Biochemist: The nanobody covers a mostly helical surface of a bacterial DUF2493 domain-containing protein, where hydrophobic and polar side chains mingle.

The target is: MPARVIVAGSRSFNDGAHLAWSLDRLLARLDQETIILSGGARGADTLGERYAVDRGLSLMREPADWDRYGRAAGMIRNQHMSFLASHLVAFWDGTSPGTRAMIEIARNDRLQVRVVPT

The starting nanobody is: QVQLVETGGGLVQAGGSLRLSCAASGSISSYLGMGWFRQAPGKEREFVATIFTLVGATYYADSVKGRFTISRDNGKNMVYLQMHSLKPEDTAIYYCAASRSIDPDEPERYLYWGQGTQVTVSS

Computed backbone of the complex, before any changes:
Amino acid sequence: MPARVIVAGSRSFNDGAHLAWSLDRLLARLDQETIILSGGARGADTLGERYAVDRGLSLMREPADWDRYGRAAGMIRNQHMSFLASHLVAFWDGTSPGTRAMIEIARNDRLQVRVVPT
Amino acid sequence: QVQLVETGGGLVQAGGSLRLSCAASGSISSYLGMGWFRQAPGKEREFVATIFTLVGATYYADSVKGRFTISRDNGKNMVYLQMHSLKPEDTAIYYCAASRSIDPDEPERYLYWGQGTQVTVSS
Repeated sequence: MPARVIVAGSRSFNDGAHLAWSLDRLLARLDQETIILSGGARGADTLGERYAVDRGLSLMREPADWDRYGRAAGMIRNQHMSFLASHLVAFWDGTSPGTRAMIEIARNDRLQVRVVPT
Repeated sequence: QVQLVETGGGLVQAGGSLRLSCAASGSISSYLGMGWFRQAPGKEREFVATIFTLVGATYYADSVKGRFTISRDNGKNMVYLQMHSLKPEDTAIYYCAASRSIDPDEPERYLYWGQGTQVTVSS
């Protein structure tokens, strides 16, 4: 079965080389086909999408519906992604509350979680 | 898989109130949303309300806004529908349902359904 890997992190994260290096190492250990799951935000999400394209991996986008759900949209989308996924790789500076919430959701849903300090 | 059981239906006069309860056999936090739908005789099933289990955000059909309130208790695996200012048009079988989809008003997106509870509003 393919691994479905959420790539998430701060909207200010801009180190694509760091992300690619980390994901190359982490995904090599899975020994599975990998599907990248993205929330479509700027920063880590967008860099994860680019990584998927560059490596020829399947990509699933799950953008938040801000028009329909307002300020709750991001968390609704994050819970939905966690239901779809098997793994989370989070690029987190230790402070971003959106990334912290994604990590907490994934851990509560018993995903395999890897936090990459940034 | 979850089993859903609705209670609290009955006969009430117009302008009255009822509170429906939905007991889930398992954790409702395993679903993105819990909702209420209703079906009157000869009509299609109609969306009433949804609550997103994690954030507690609610979404209502226009016909019930301001009169109905959906709530949940994740610890007790319960969902409630508090109904006020009831009208004869609210007469229907009310169904509790659970979904893992982000589309809360589409009955096709709900995986599990209760048996329903009758609400009858007399004029």

Structural biologist: All structures and binding outcomes here are computed, not measured. Numbering is sequential along each chain, not an antibody scheme. Each step alters the parent sequence, the best nanobody so far.

Biochemist: Does S30→N/E106→R improve predicted binding?

Structural biologist: Yes, and both substitutions carry forward. Position 30 in CDR1 grazes target F83 before and after, while 106 in CDR3 has no steady contact either way. Binder L32 gains packing against target H80, but neither substitution can be credited alone.

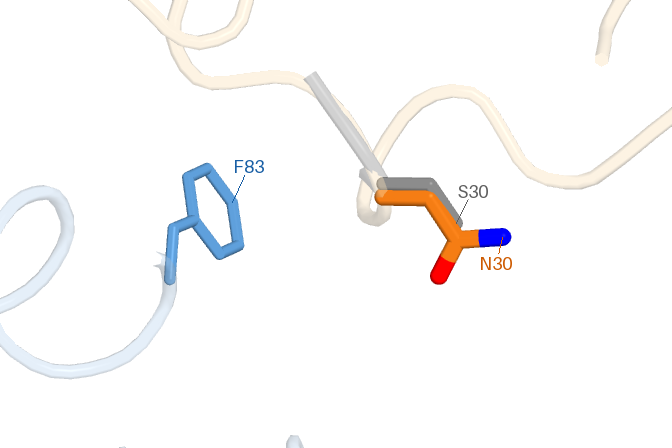
S30→N beside target F83, with the old side chain gray, the new orange and target residues blue. Each close-up shows one of several predicted models, with close polar atoms joined by dashes; the text counts only contacts that most of the models share.

Biochemist: True or false: I102→F is predicted to bind less tightly than the parent sequence.

Structural biologist: True, so I102 stays. This CDR3 isoleucine packs against target I76 and H80, and its backbone hydrogen-bonds to target Y69. Phenylalanine keeps the packing and reaches target R77, but the hydrogen bond goes, as does binder L32's contact with target F83. The ring may displace the loop.

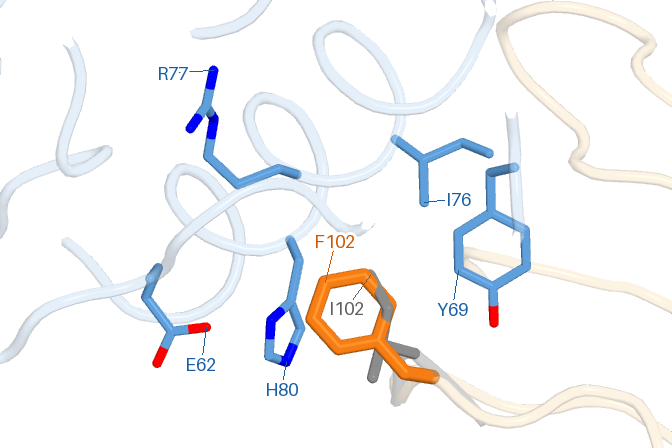
I102→F with target E62, Y69, I76, R77 and H80.

Biochemist: How does Y31→M/T53→Y stack up against the parent sequence?

Structural biologist: Far behind in predicted binding, so it is dropped. CDR1's Y31 brushes target Q79 and F83; methionine brushes only F83. CDR2's T53 loses its light touch on Q79 as tyrosine, and binder L32 leaves target I76. Either substitution could be responsible.

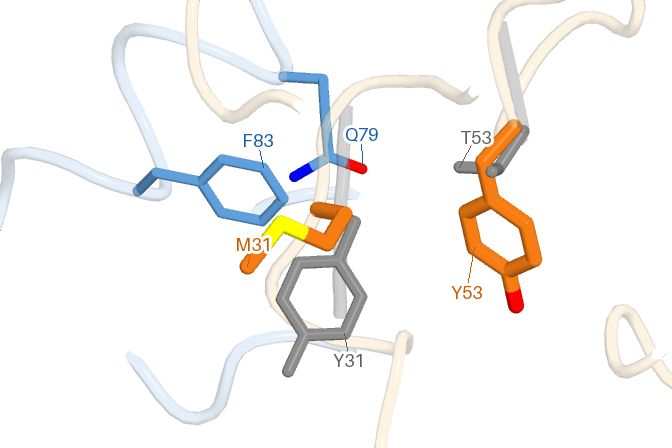
Y31→M/T53→Y with target Q79 and F83.

Biochemist: Does P104→Y strengthen modelled binding?

Structural biologist: Yes, and it joins the parent sequence. Both residues at this CDR3 position lie against target R68 and Y69, but tyrosine's broad ring probably suits those flat side-chain groups better. Binder V55 also picks up target A72.

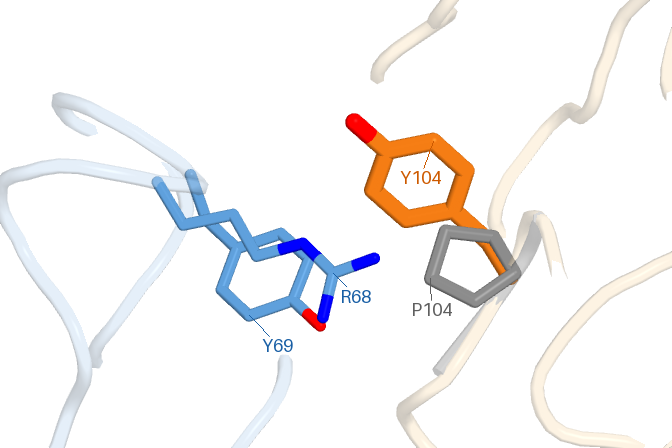
P104→Y with target R68 and Y69.

Biochemist: True or false: G33→S weakens predicted binding.

Structural biologist: False; it is roughly equal, and glycine stays. Neither residue at this CDR1 position steadily touches the target.

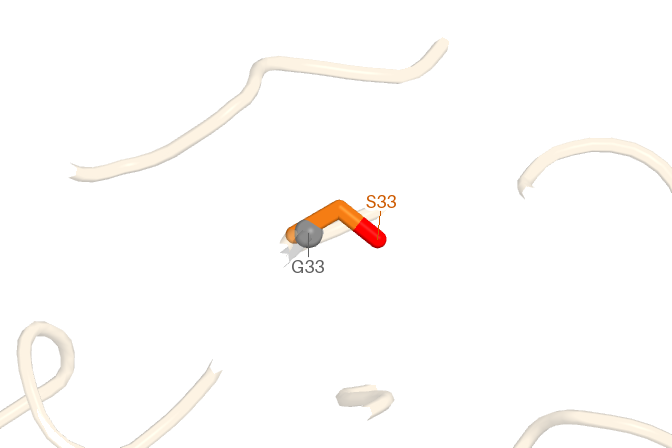
G33→S, with no target residue near enough to draw.

Biochemist: How does F52→V compare?

Structural biologist: Far behind in the prediction, and it is discarded. F52 in CDR2 rests on target Y69 and I76. Valine is probably too short to span them, though the variant yields no reliable pose, leaving its contacts unknown.

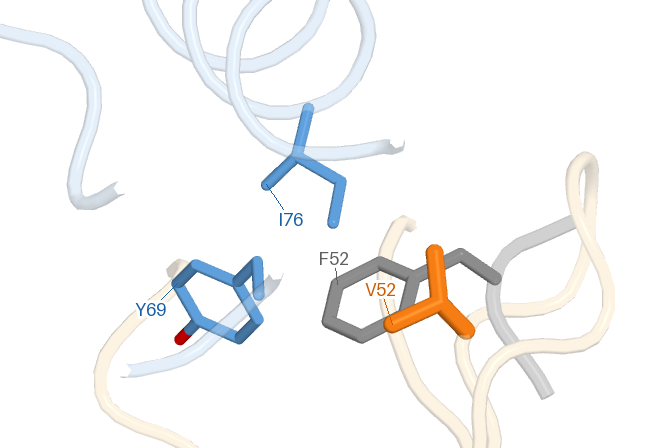
F52→V with target Y69 and I76.

Biochemist: Does I102→P improve predicted binding?

Structural biologist: Yes, and it carries forward. Proline keeps the backbone hydrogen bond to target Y69 and the packing on target H80, while trading I76 for contact with Y69. Its compact ring may steady CDR3 in a bonding geometry that phenylalanine disturbs.

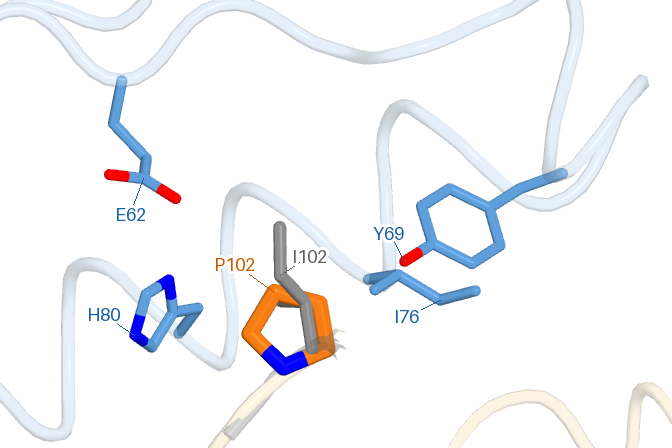
I102→P with target E62, Y69, I76 and H80.

Biochemist: True or false: S29→Y/F52→Y is expected to bind less tightly.

Structural biologist: True, so neither is kept. Position 29 in CDR1 still skims target Q79 and F83, and 52 still packs against target Y69 and I76, but binder P102 loses its packing on Y69. The added hydroxyl at 52 might crowd that spot, though position 29 could equally be responsible.

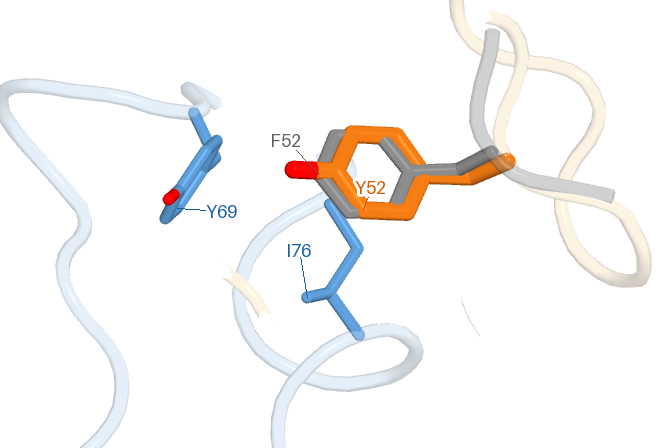
F52→Y with target Y69 and I76.

Biochemist: Where does I28→L/Y31→F stand?

Structural biologist: Roughly level in predicted binding, so the parent sequence holds. Position 28 in CDR1 has no steady target contact either way. F31 replaces tyrosine's light contacts with a backbone hydrogen bond to target Q79, without evident net benefit.

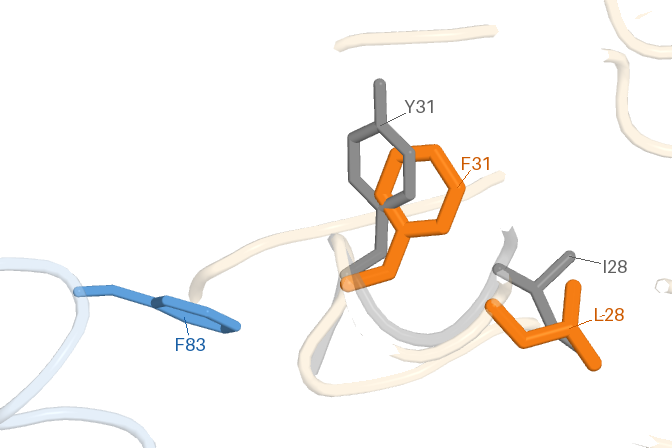
I28→L/Y31→F with target F83.

Biochemist: Does M34→I help modelled binding?

Structural biologist: No, it is roughly neutral and is not kept. This CDR1 position exchanges one hydrophobic side chain for another, and neither engages the target.

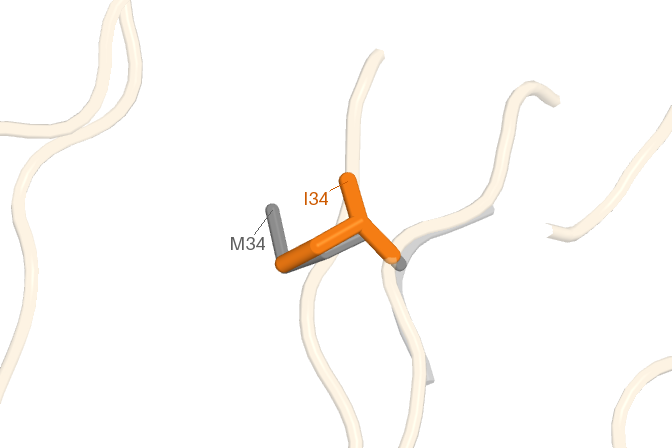
M34→I, with no target residue near enough to draw.

Biochemist: True or false: I28→L alone weakens predicted binding.

Structural biologist: False; it is about equal, and I28 remains. Neither isomer makes steady contact, so the different branching seems unimportant.

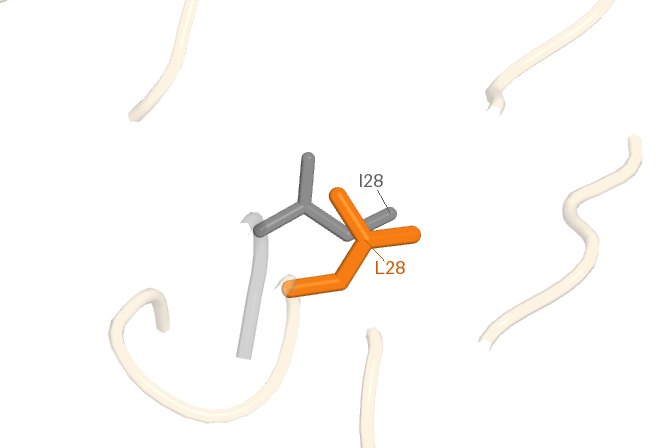
I28→L, with no target residue near enough to draw.

Biochemist: How does L32→V stack up?

Structural biologist: Far behind in predicted binding, so leucine stays. From CDR1, L32 nestles against target I76, Q79, H80 and F83. The shorter valine misses I76, and binder V55 loses target A72. A new hydrogen bond from binder T53 to Q79 apparently cannot compensate for the poorer hydrophobic fit.

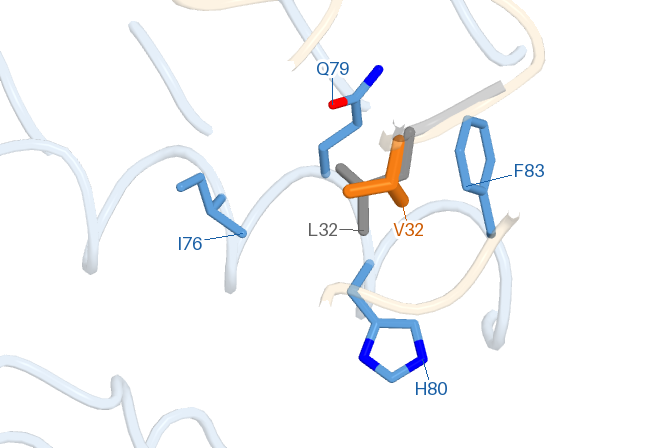
L32→V with target I76, Q79, H80 and F83.

Biochemist: Does Y31→F/G33→S improve predicted binding?

Structural biologist: No, it is roughly neutral, and neither carries forward. Here F31 only brushes target Q79 and F83, as tyrosine does, suggesting the hydroxyl is dispensable. Position 33 still has no steady partner.

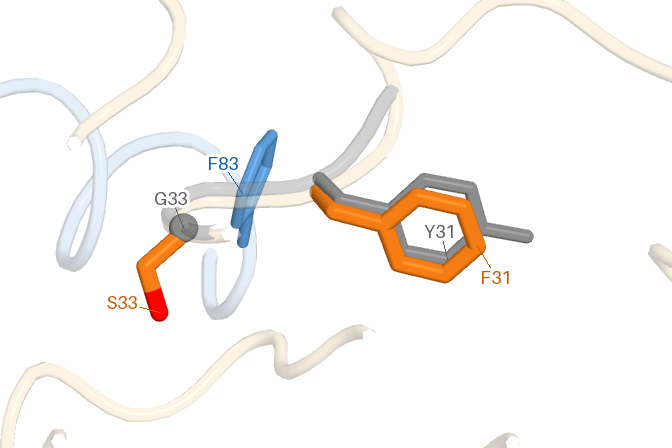
Y31→F/G33→S with target F83.

Biochemist: True or false: G33→S alone, now with P102 present, weakens modelled binding.

Structural biologist: False; it is again about equal, and glycine stays. The small added side chain appears tolerated but finds no lasting target contact.

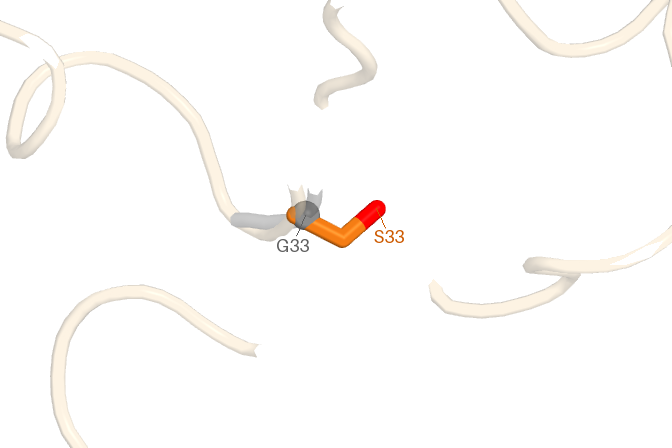
G33→S, with no target residue near enough to draw.

Biochemist: How does V55→L compare with the parent sequence?

Structural biologist: Far behind in the prediction, so it is dropped. V55 in CDR2 fits against target A72, M75 and I76, whereas leucine retains only M75. Both are hydrophobic, so the longer shape is the likely problem.

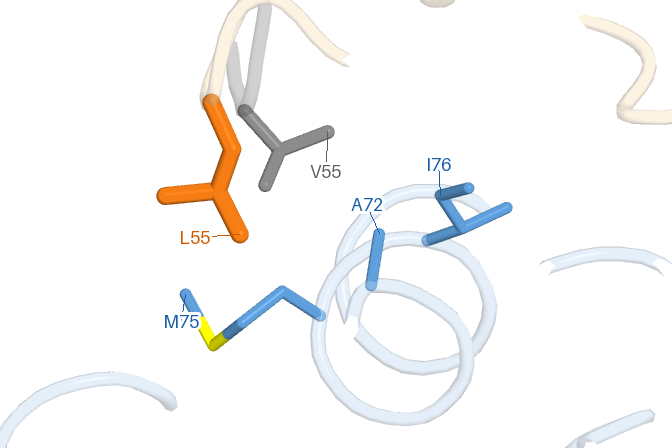
V55→L with target A72, M75 and I76.

Biochemist: Does T53→A/D103→F improve predicted binding?

Structural biologist: No, it makes it far worse, and both are discarded. D103 in CDR3 forms a salt bridge with target R68; phenylalanine cannot, and merely grazes target Y69. Alanine at 53 loses the light contact with target Q79. The lost charge pair is a plausible cause, but this step does not isolate it.

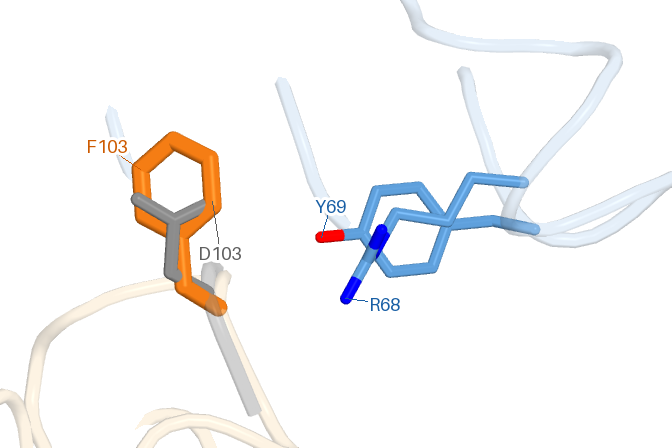
D103→F with target R68 and Y69.

Biochemist: True or false: N30→E/L32→H is predicted to bind less tightly.

Structural biologist: True, by a large margin, so neither is kept. Position 30 shifts from grazing target F83 to grazing target R110. H32 still packs against target Q79 and F83 and hydrogen-bonds to target D109 and the Q79 backbone, but loses I76 and H80. Binder Y59 gains target I76, while V55 loses target A72. As with valine, lost hydrophobic packing may outweigh new hydrogen bonds, though E30 could contribute.

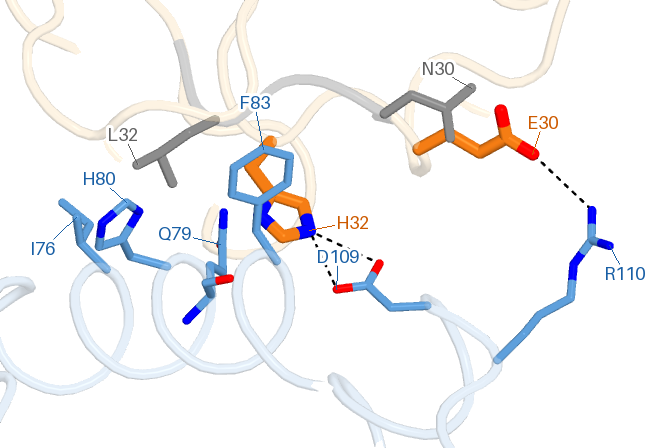
N30→E/L32→H with target I76, Q79, H80, F83, D109 and R110.

Biochemist: Which design is best overall?

Structural biologist: The one carrying S30→N/I102→P/P104→Y/E106→R. Its predicted binding is far better than the starting nanobody's, and its interface is modelled with confidence.

Its sequence is: QVQLVETGGGLVQAGGSLRLSCAASGSISNYLGMGWFRQAPGKEREFVATIFTLVGATYYADSVKGRFTISRDNGKNMVYLQMHSLKPEDTAIYYCAASRSPDYDRPERYLYWGQGTQVTVSS

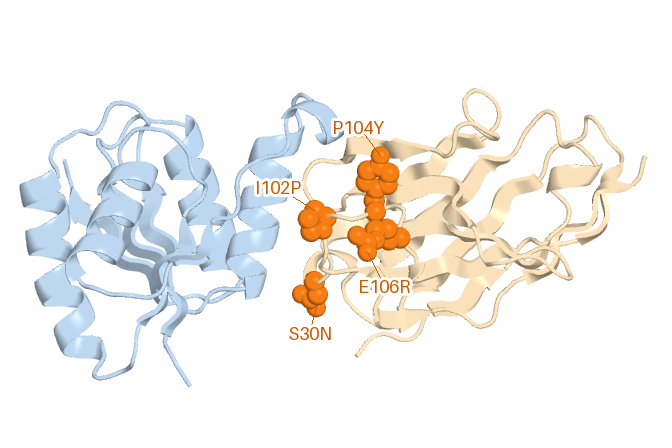
The final complex, with the target pale blue, the binder pale orange and side chains that differ from the start as orange spheres.

Biochemist: What does this target want from a binder?

Structural biologist: The predictions favor closely fitted hydrophobic side chains around target I76: leucine at binder position 32, phenylalanine at 52 and valine at 55. Around target R68 and Y69, they favor proline at 102 with its backbone hydrogen bond, tyrosine at 104, and aspartates at 103 and 105 pairing with R68, although neither aspartate is tested alone.

Further support, untested by substitution, comes from binder L54 on target Q79 and I105, binder Y59 on target Y69, and binder R100 on target F83. Conservative changes at binder positions 28, 31, 33 and 34 make little predicted difference.

The predictions argue against shrinking 32 or 52, lengthening 55, placing a bulky aromatic at 102, or giving up hydrophobic packing for extra hydrogen bonds.